A nanobody against a DUF4160 domain, substitution by substitution

The surface we will be looking at was a stretch of beta strands and neighbouring loops on a DUF4160 domain-containing protein from Bacillota, where aromatic side chains lay among acidic and basic ones. The binder was a nanobody of 119 residues, numbered here straight along the chain. Every structure and binding effect you will meet came from computation, and none was measured in a laboratory.

Target sequence: MPELCRFYNIVIKMIYSDNGQHNKPHFHVYYAEFEASVGVDGELLAGSLPVKQLKLVQAWAAIHEEELYKAWNMAVKNVPFGKIEPLR

Starting nanobody: EVQLVESGGGLVQPGGSLRLSCAASGFPIREFGMSWVRQAPGKGLEWVSYISAIDGYTNYADSVKGRFTISRDNSKNTLYLQMNSLRAEDTASYYCARGPYEYGAYGVWGQGTLVTVSS

Predicted complex (target, then binder):
Amino acid sequence: MPELCRFYNIVIKMIYSDNGQHNKPHFHVYYAEFEASVGVDGELLAGSLPVKQLKLVQAWAAIHEEELYKAWNMAVKNVPFGKIEPLR
Amino acid sequence: EVQLVESGGGLVQPGGSLRLSCAASGFPIREFGMSWVRQAPGKGLEWVSYISAIDGYTNYADSVKGRFTISRDNSKNTLYLQMNSLRAEDTASYYCARGPYEYGAYGVWGQGTLVTVSS
């Protein structure tokens, strides 16, 4: 599972051919014991995250929206995609 | 209060079967990845199995693959481990834990249930 980014102990990944699980562009987030699926639009789709980490992920997603849509479009086609800059 | 309580352990002969249960309270089990972990007497902790909160993906340690099955019933807020073809080396205290093995420590643990596989 290719990693897009990590910051503040949060790991963000995008899964090849993951277009059937939720009907919109999304990525997977891992933090400590928590795991979640979050839409590129910031919506929590499955799993859970602590409030602080969810807000950080949502802020990161808003900053990198265009890059996330590009990565999603490549991932659903099984085409390698690059990493995205972490939240600073 | 977040709590996990295991049950279903006991004494069983080699080749036998047991089904462990883990009742969760204080959180919905469907929102977290959940693991089974065991500790044989005098040994360290060994991860046994995992079920994902995102897509329901399951994974198993090589030592139990094909014999053990992890599952959950979200309506009962309960995690299960079906153990078949038990062997003496499966003797351990079995714990359910909240979280994936790969990315961090387990944040919530049960008290454990003892499984003894002996003639």

The starting nanobody had no reliably predicted position on the target. A script chose the substitutions, and each variant was built on, and compared with, the best design up to that point, which I will call the working design.

With F32R/Y50N/R98K/G107Y in place, predicted binding fell. These substitutions reached all three binding loops, removing aromatic rings from CDR1 and CDR2 while adding one to CDR3. The nanobody found no convincing pose before or after, so there were no contacts to explain the decline.

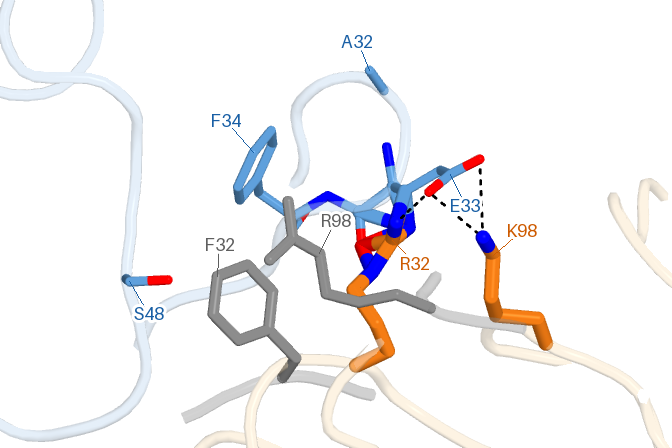
F32R and R98K near the target's Ala32, Glu33, Phe34 and Ser48, with old side chains in gray, new ones in orange and target residues in blue. These views use one predicted model apiece and draw its polar contacts as dashes; the text counts only contacts that most of the models share.

Per the model, binding after G107Y/V108A, relative to the working design, moved downward. Toward the end of CDR3, a glycine became a bulky tyrosine and its neighbour shrank. Again the placement was too uncertain to interpret, and the starting sequence stayed.

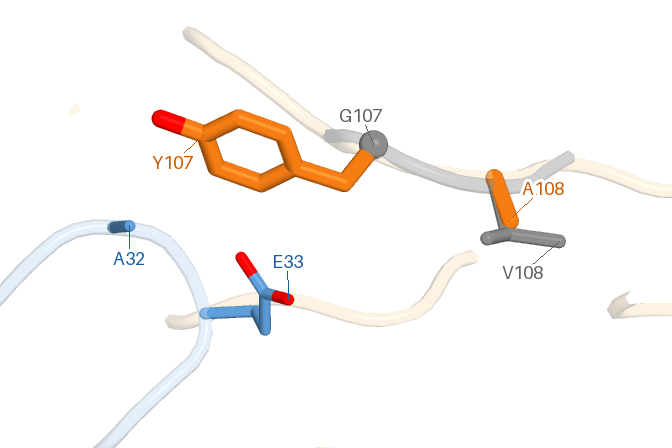
G107Y/V108A near the target's Ala32 and Glu33, with the old binder laid onto the new pose.

For E31L/P100N, the computed verdict was improved binding, and now there was an interface to look at. In CDR1, the backbone of Leu31 hydrogen-bonded to the target's Ser48. In CDR3, Asn100 brushed the target's Tyr30 and Glu35. Removing a negative charge may have eased the approach to a patch with glutamates of its own, and replacing proline freed a backbone NH and added a polar side chain. The two came together, so neither could claim the credit. Both were carried forward.

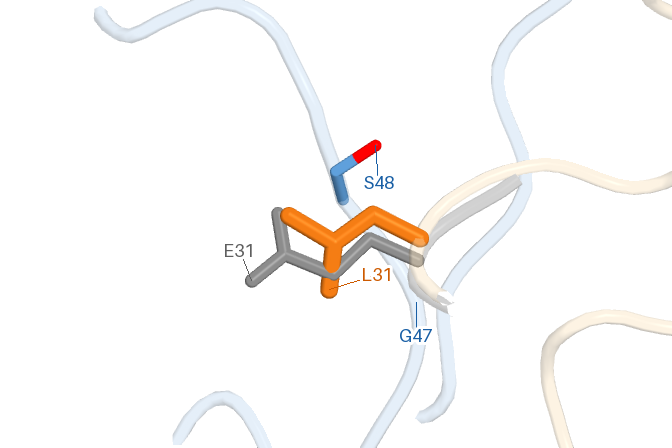
E31L beside the target's Gly47 and Ser48.

With F32Y in place, modelled binding dropped. The binder's Phe32, in CDR1, had rested against the target's Phe34, and tyrosine did the same. The contacts did not explain the loss, though the added hydroxyl may have been a poor fit for this nonpolar pairing. Phenylalanine stayed.

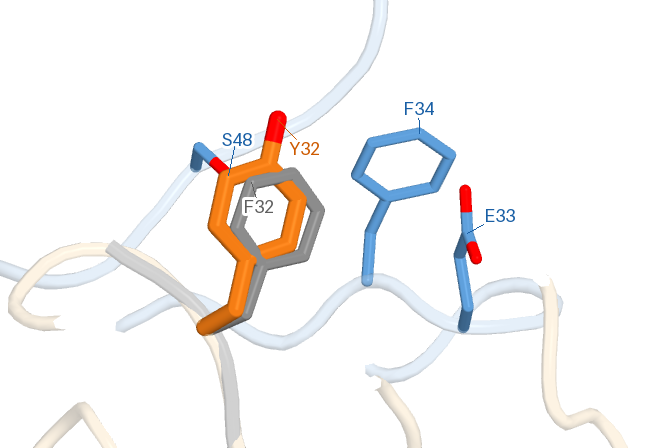
F32Y with the target's Glu33, Phe34 and Ser48.

According to the model, R98S/G99A/Y103T/G104Y sent binding far below that of the working design. Consider what CDR3 had been doing. Arg98 had formed a salt bridge with the target's Glu33, Tyr103 had lain against the target's Lys13 and Tyr30, and Gly99 and Gly104 had skimmed the target's Glu33 and Ala32, respectively. The variant had no dependable pose. Losing a charge pair and an aromatic contact while filling in two glycines offered several plausible causes, none of them isolated.

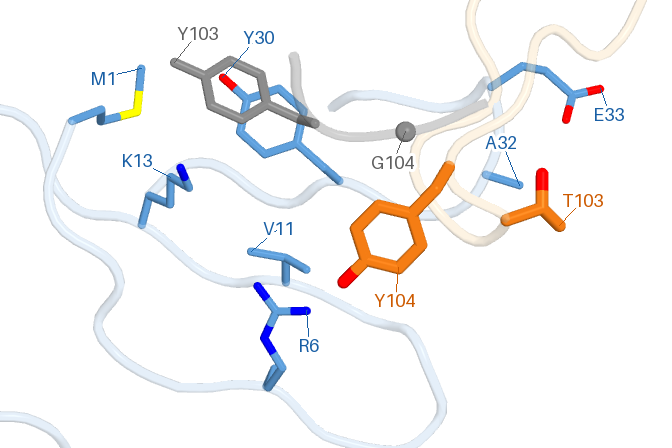
Y103T and G104Y, laid onto the earlier design's pose, with target residues including Val11, Lys13, Tyr30 and Ala32.

The prediction for A105N was stronger binding than the working design. In CDR3, Ala105 had shared a backbone-to-backbone hydrogen bond with the target's Ala32. Asn105 packed against that residue instead, and over in CDR1, Leu31 gained contact with the target's Gly47. I would infer that the longer side chain helped the nanobody sit more snugly across the site. This became the working design.

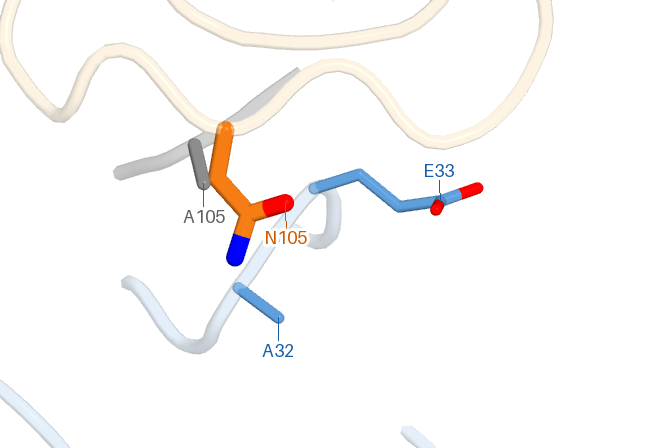
A105N next to the target's Ala32 and Glu33.

With N100V/G107Y in place, predicted binding fell steeply, and the model could no longer place the nanobody with confidence. Asn100 had lightly touched the target's Tyr30 and Glu35, while the backbone of Gly107 had hydrogen-bonded to the target's Glu33. Valine has no polar side chain to offer, and tyrosine might have crowded a close backbone approach. Either could have been responsible.

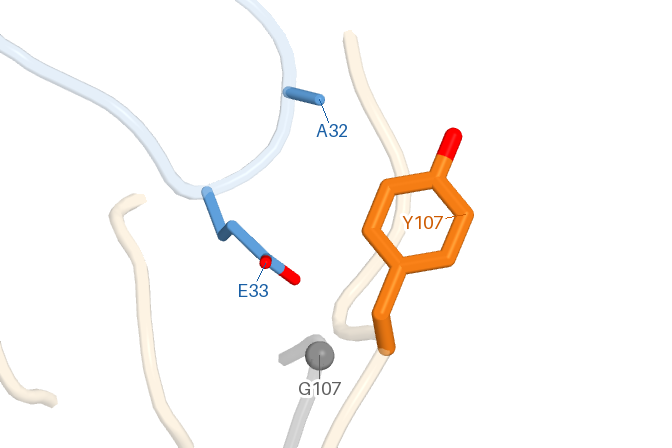
G107Y near the target's Ala32 and Glu33.

Per the model, F32Y, tried again now that Asn105 was present, moved binding downward. Both rings still met the target's Phe34. Seeing the same result in two backgrounds strengthened the case against the hydroxyl, and Phe32 remained.

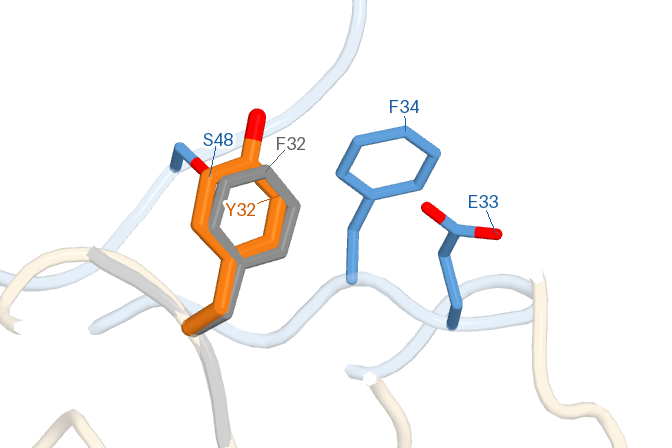
F32Y in the design carrying Asn105, with the target's Glu33, Phe34 and Ser48.

For P28T/Y50P/Y57S/Y103F, the computed call was an improvement over the working design. Position 28 in CDR1 and position 57 in CDR2 had no lasting target contact before or after. Elsewhere in CDR2, Pro50 gave up the hydrogen bond from Tyr50 to the target's Glu35, and Asp55 lost its contact with the target's Gln21. In CDR3, Tyr103 had hydrogen-bonded to the target's Lys13 and leaned on its Tyr30, whereas Phe103 packed against the target's Val11, Lys13 and Tyr30. Remember that lysine has a long hydrocarbon stem, which makes a good surface for a ring.

Meanwhile, Asn100 settled against the target's Tyr30, hydrogen-bonded to the backbone of its Ala32, and paired backbone to backbone with its Glu33. A better-seated CDR3 plausibly outweighed the lost contacts, although no single substitution could be credited. All four were kept.

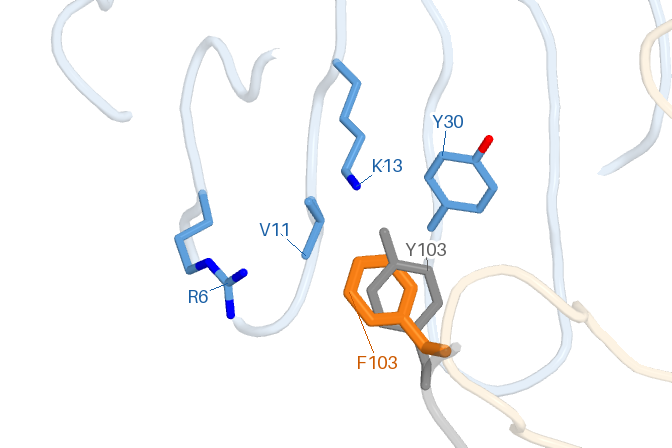
Y103F among the target's Arg6, Val11, Lys13 and Tyr30.

With F32Y/N100P/F103Y/N105D in place, modelled binding plunged and no reliable pose remained. By this point Asn100 had been packing against the target's Tyr30 and Glu35 and hydrogen-bonding along the backbone of its Ala32, Glu33 and Phe34. Proline, with neither a backbone NH nor a side-chain amide, could hardly reproduce that. Asn105 had both packed on the target's Ala32 and bonded to its backbone, and aspartate brought a negative charge toward the neighbouring Glu33. Hydroxyls were also added to the binder's rings at 32 and 103, so the blame could not be divided.

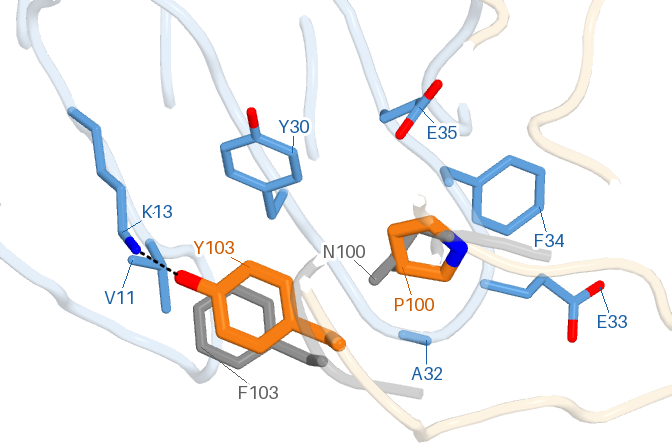
N100P and F103Y with the target's Val11, Lys13, Tyr30 and Ala32 through Glu35.

In the model, binding after L31G/S52K/I54K/F103Y moved sharply downward from the working design, again without a trustworthy pose. Leu31 had lain against the target's Gly47 and held its Ser48 through backbone hydrogen bonds. In CDR2, Ser52 had hydrogen-bonded to the target's Glu35, and Ile54 had nestled against the target's His28, Tyr30, Glu35 and Ala36. Glycine probably loosened CDR1, and the lysines put long, charged chains where compact ones had fitted. The return to Tyr103 may have contributed too.

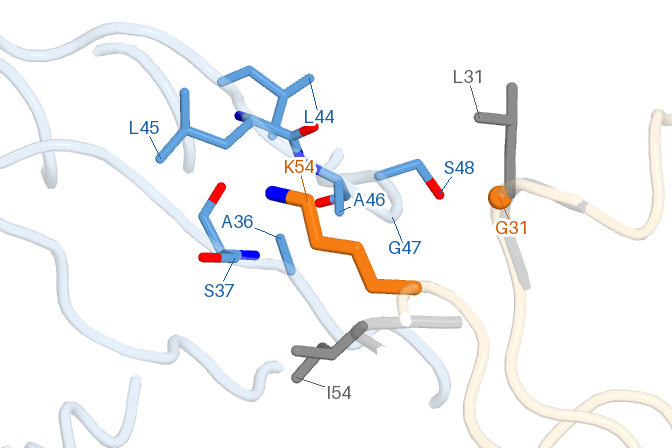
I54K and L31G, laid onto the earlier design's pose, with the target's Ala36, Ser37 and Leu44 through Ser48.

The computed verdict on F32L was weaker binding than the working design. Leucine still reached the target's Phe34, but presumably offered less than a flat ring could. Taken with the tyrosine variants, this suggested that the position preferred a side chain both aromatic and nonpolar.

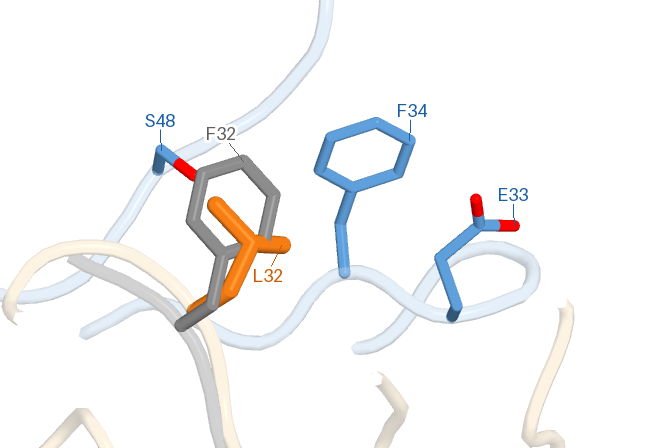
F32L with the target's Glu33, Phe34 and Ser48.

With G99K in place, predicted binding fell a long way. Gly99, in CDR3, had only grazed the target's Glu33 and Glu35, so you might have expected a lysine to pair with one of them. Instead the pose became uncertain. Most likely there was little room for a side chain here, or the loop needed a backbone shape that glycine adopts easily.

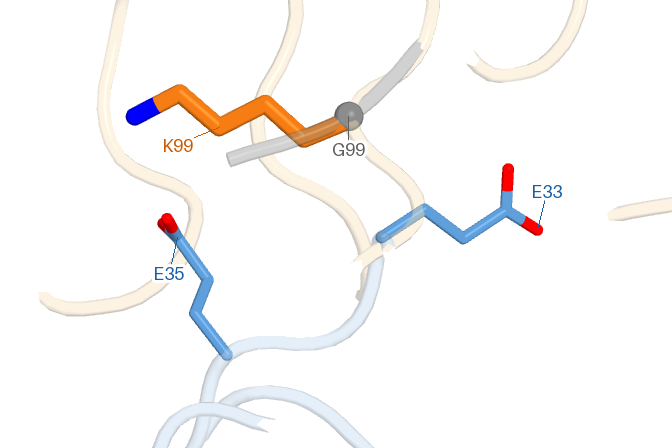
G99K, laid onto the earlier design's pose, near the target's Glu33 and Glu35.

Per the model, A53K moved binding far downward relative to the working design. Ala53, in CDR2, had sat against the target's Glu35 and hydrogen-bonded to it through the backbone. With lysine, no convincing pose survived. I read this as a matter of space, with the bulk costing more than an opposite charge could repay.

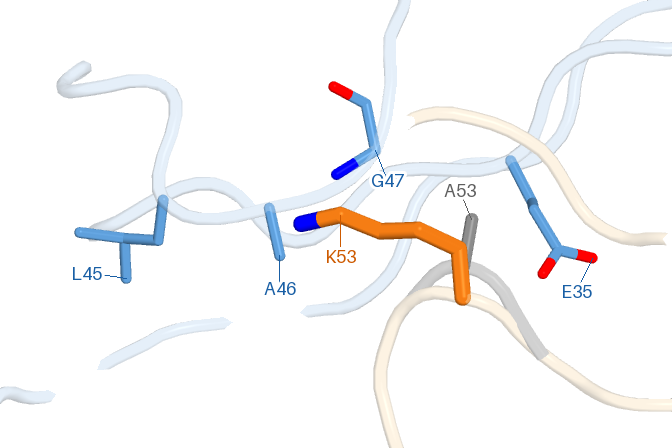
A53K, laid onto the earlier design's pose, with the target's Glu35, Leu45, Ala46 and Gly47.

For S52A/G99N/N100G/G107H, the prediction was greatly weakened binding and no settled placement. Alanine removed the Ser52 hydroxyl, the likely partner in its hydrogen bond to the target's Glu35, and glycine stripped away the well-connected side chain of Asn100. Gly99 and Gly107, both of which had just touched the target's Glu33, acquired side chains. The result fitted a need for close, precise contact here, without singling out a cause.

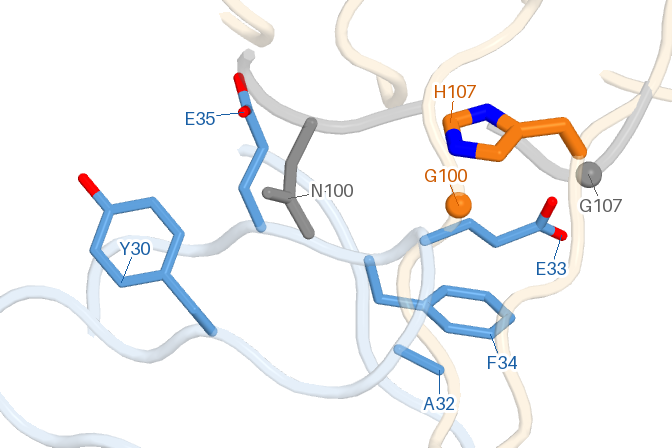
N100G and G107H, laid onto the earlier design's pose, with the target's Tyr30 and Ala32 through Glu35.

With F103I/G104L in place, modelled binding declined. Ile103 kept contact with the target's Tyr30 but lost the Val11 and Lys13 contacts that phenylalanine had made, and Leu104, like the glycine before it, made no steady contact. Asn100 also lost its backbone pairing with the target's Glu33, and Asn105 its hydrogen bond to the target's Ala32. Either the smaller side chain at 103 or the less flexible residue at 104 could have shifted the loop, and the variant was set aside.

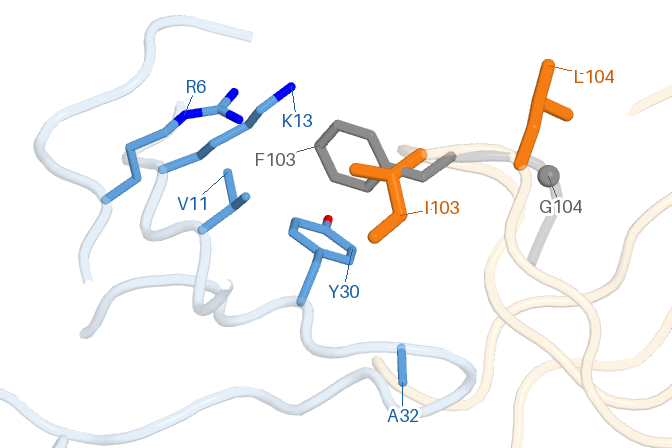
F103I/G104L with the target's Arg6, Val11, Lys13, Tyr30 and Ala32.

The best design overall therefore carried P28T/E31L/Y50P/Y57S/P100N/Y103F/A105N. It had a confidently modelled interface and was predicted to bind far better than the starting nanobody.

Final nanobody: EVQLVESGGGLVQPGGSLRLSCAASGFTIRLFGMSWVRQAPGKGLEWVSPISAIDGSTNYADSVKGRFTISRDNSKNTLYLQMNSLRAEDTASYYCARGNYEFGNYGVWGQGTLVTVSS

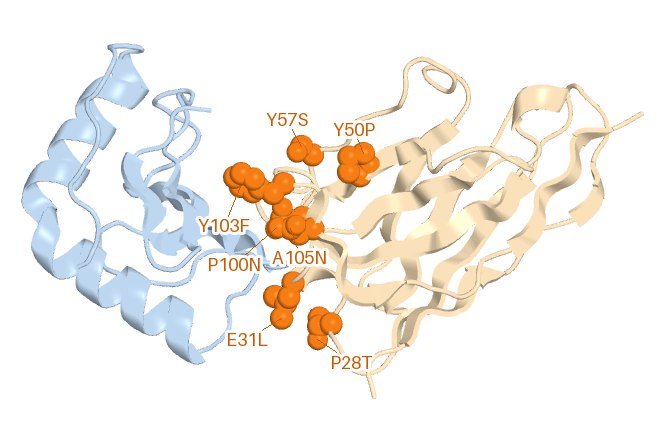
The whole final complex, with the target in pale blue, the binder in pale orange and side chains that differ from the start as orange spheres.

So what did this target want? The predictions favored a CDR3 lying close along the target's Ala32 to Glu35, with asparagines at 100 and 105 for packing and hydrogen bonds. Binder Arg98 supplied a positive charge for the target's Glu33, and Glu102 a negative one for its Lys13. They favored phenylalanine at binder position 32, against the target's Phe34, and the best design had another at 103, spanning the target's Val11, Lys13 and Tyr30. Leu31 met the target's Gly47 and Ser48, while in CDR2 a small polar Ser52, a small Ala53 and a hydrophobic Ile54 gathered around the target's Glu35.

The clearest things to avoid, by these predictions, were tyrosine or leucine at binder position 32 and lysine at 53 or 99. On weaker evidence, from grouped substitutions, they also discouraged replacing Asn100, losing the ring at 103, or adding bulk at Gly104 and Gly107. Near this target's glutamates, a close fit appeared to matter more than extra positive charge.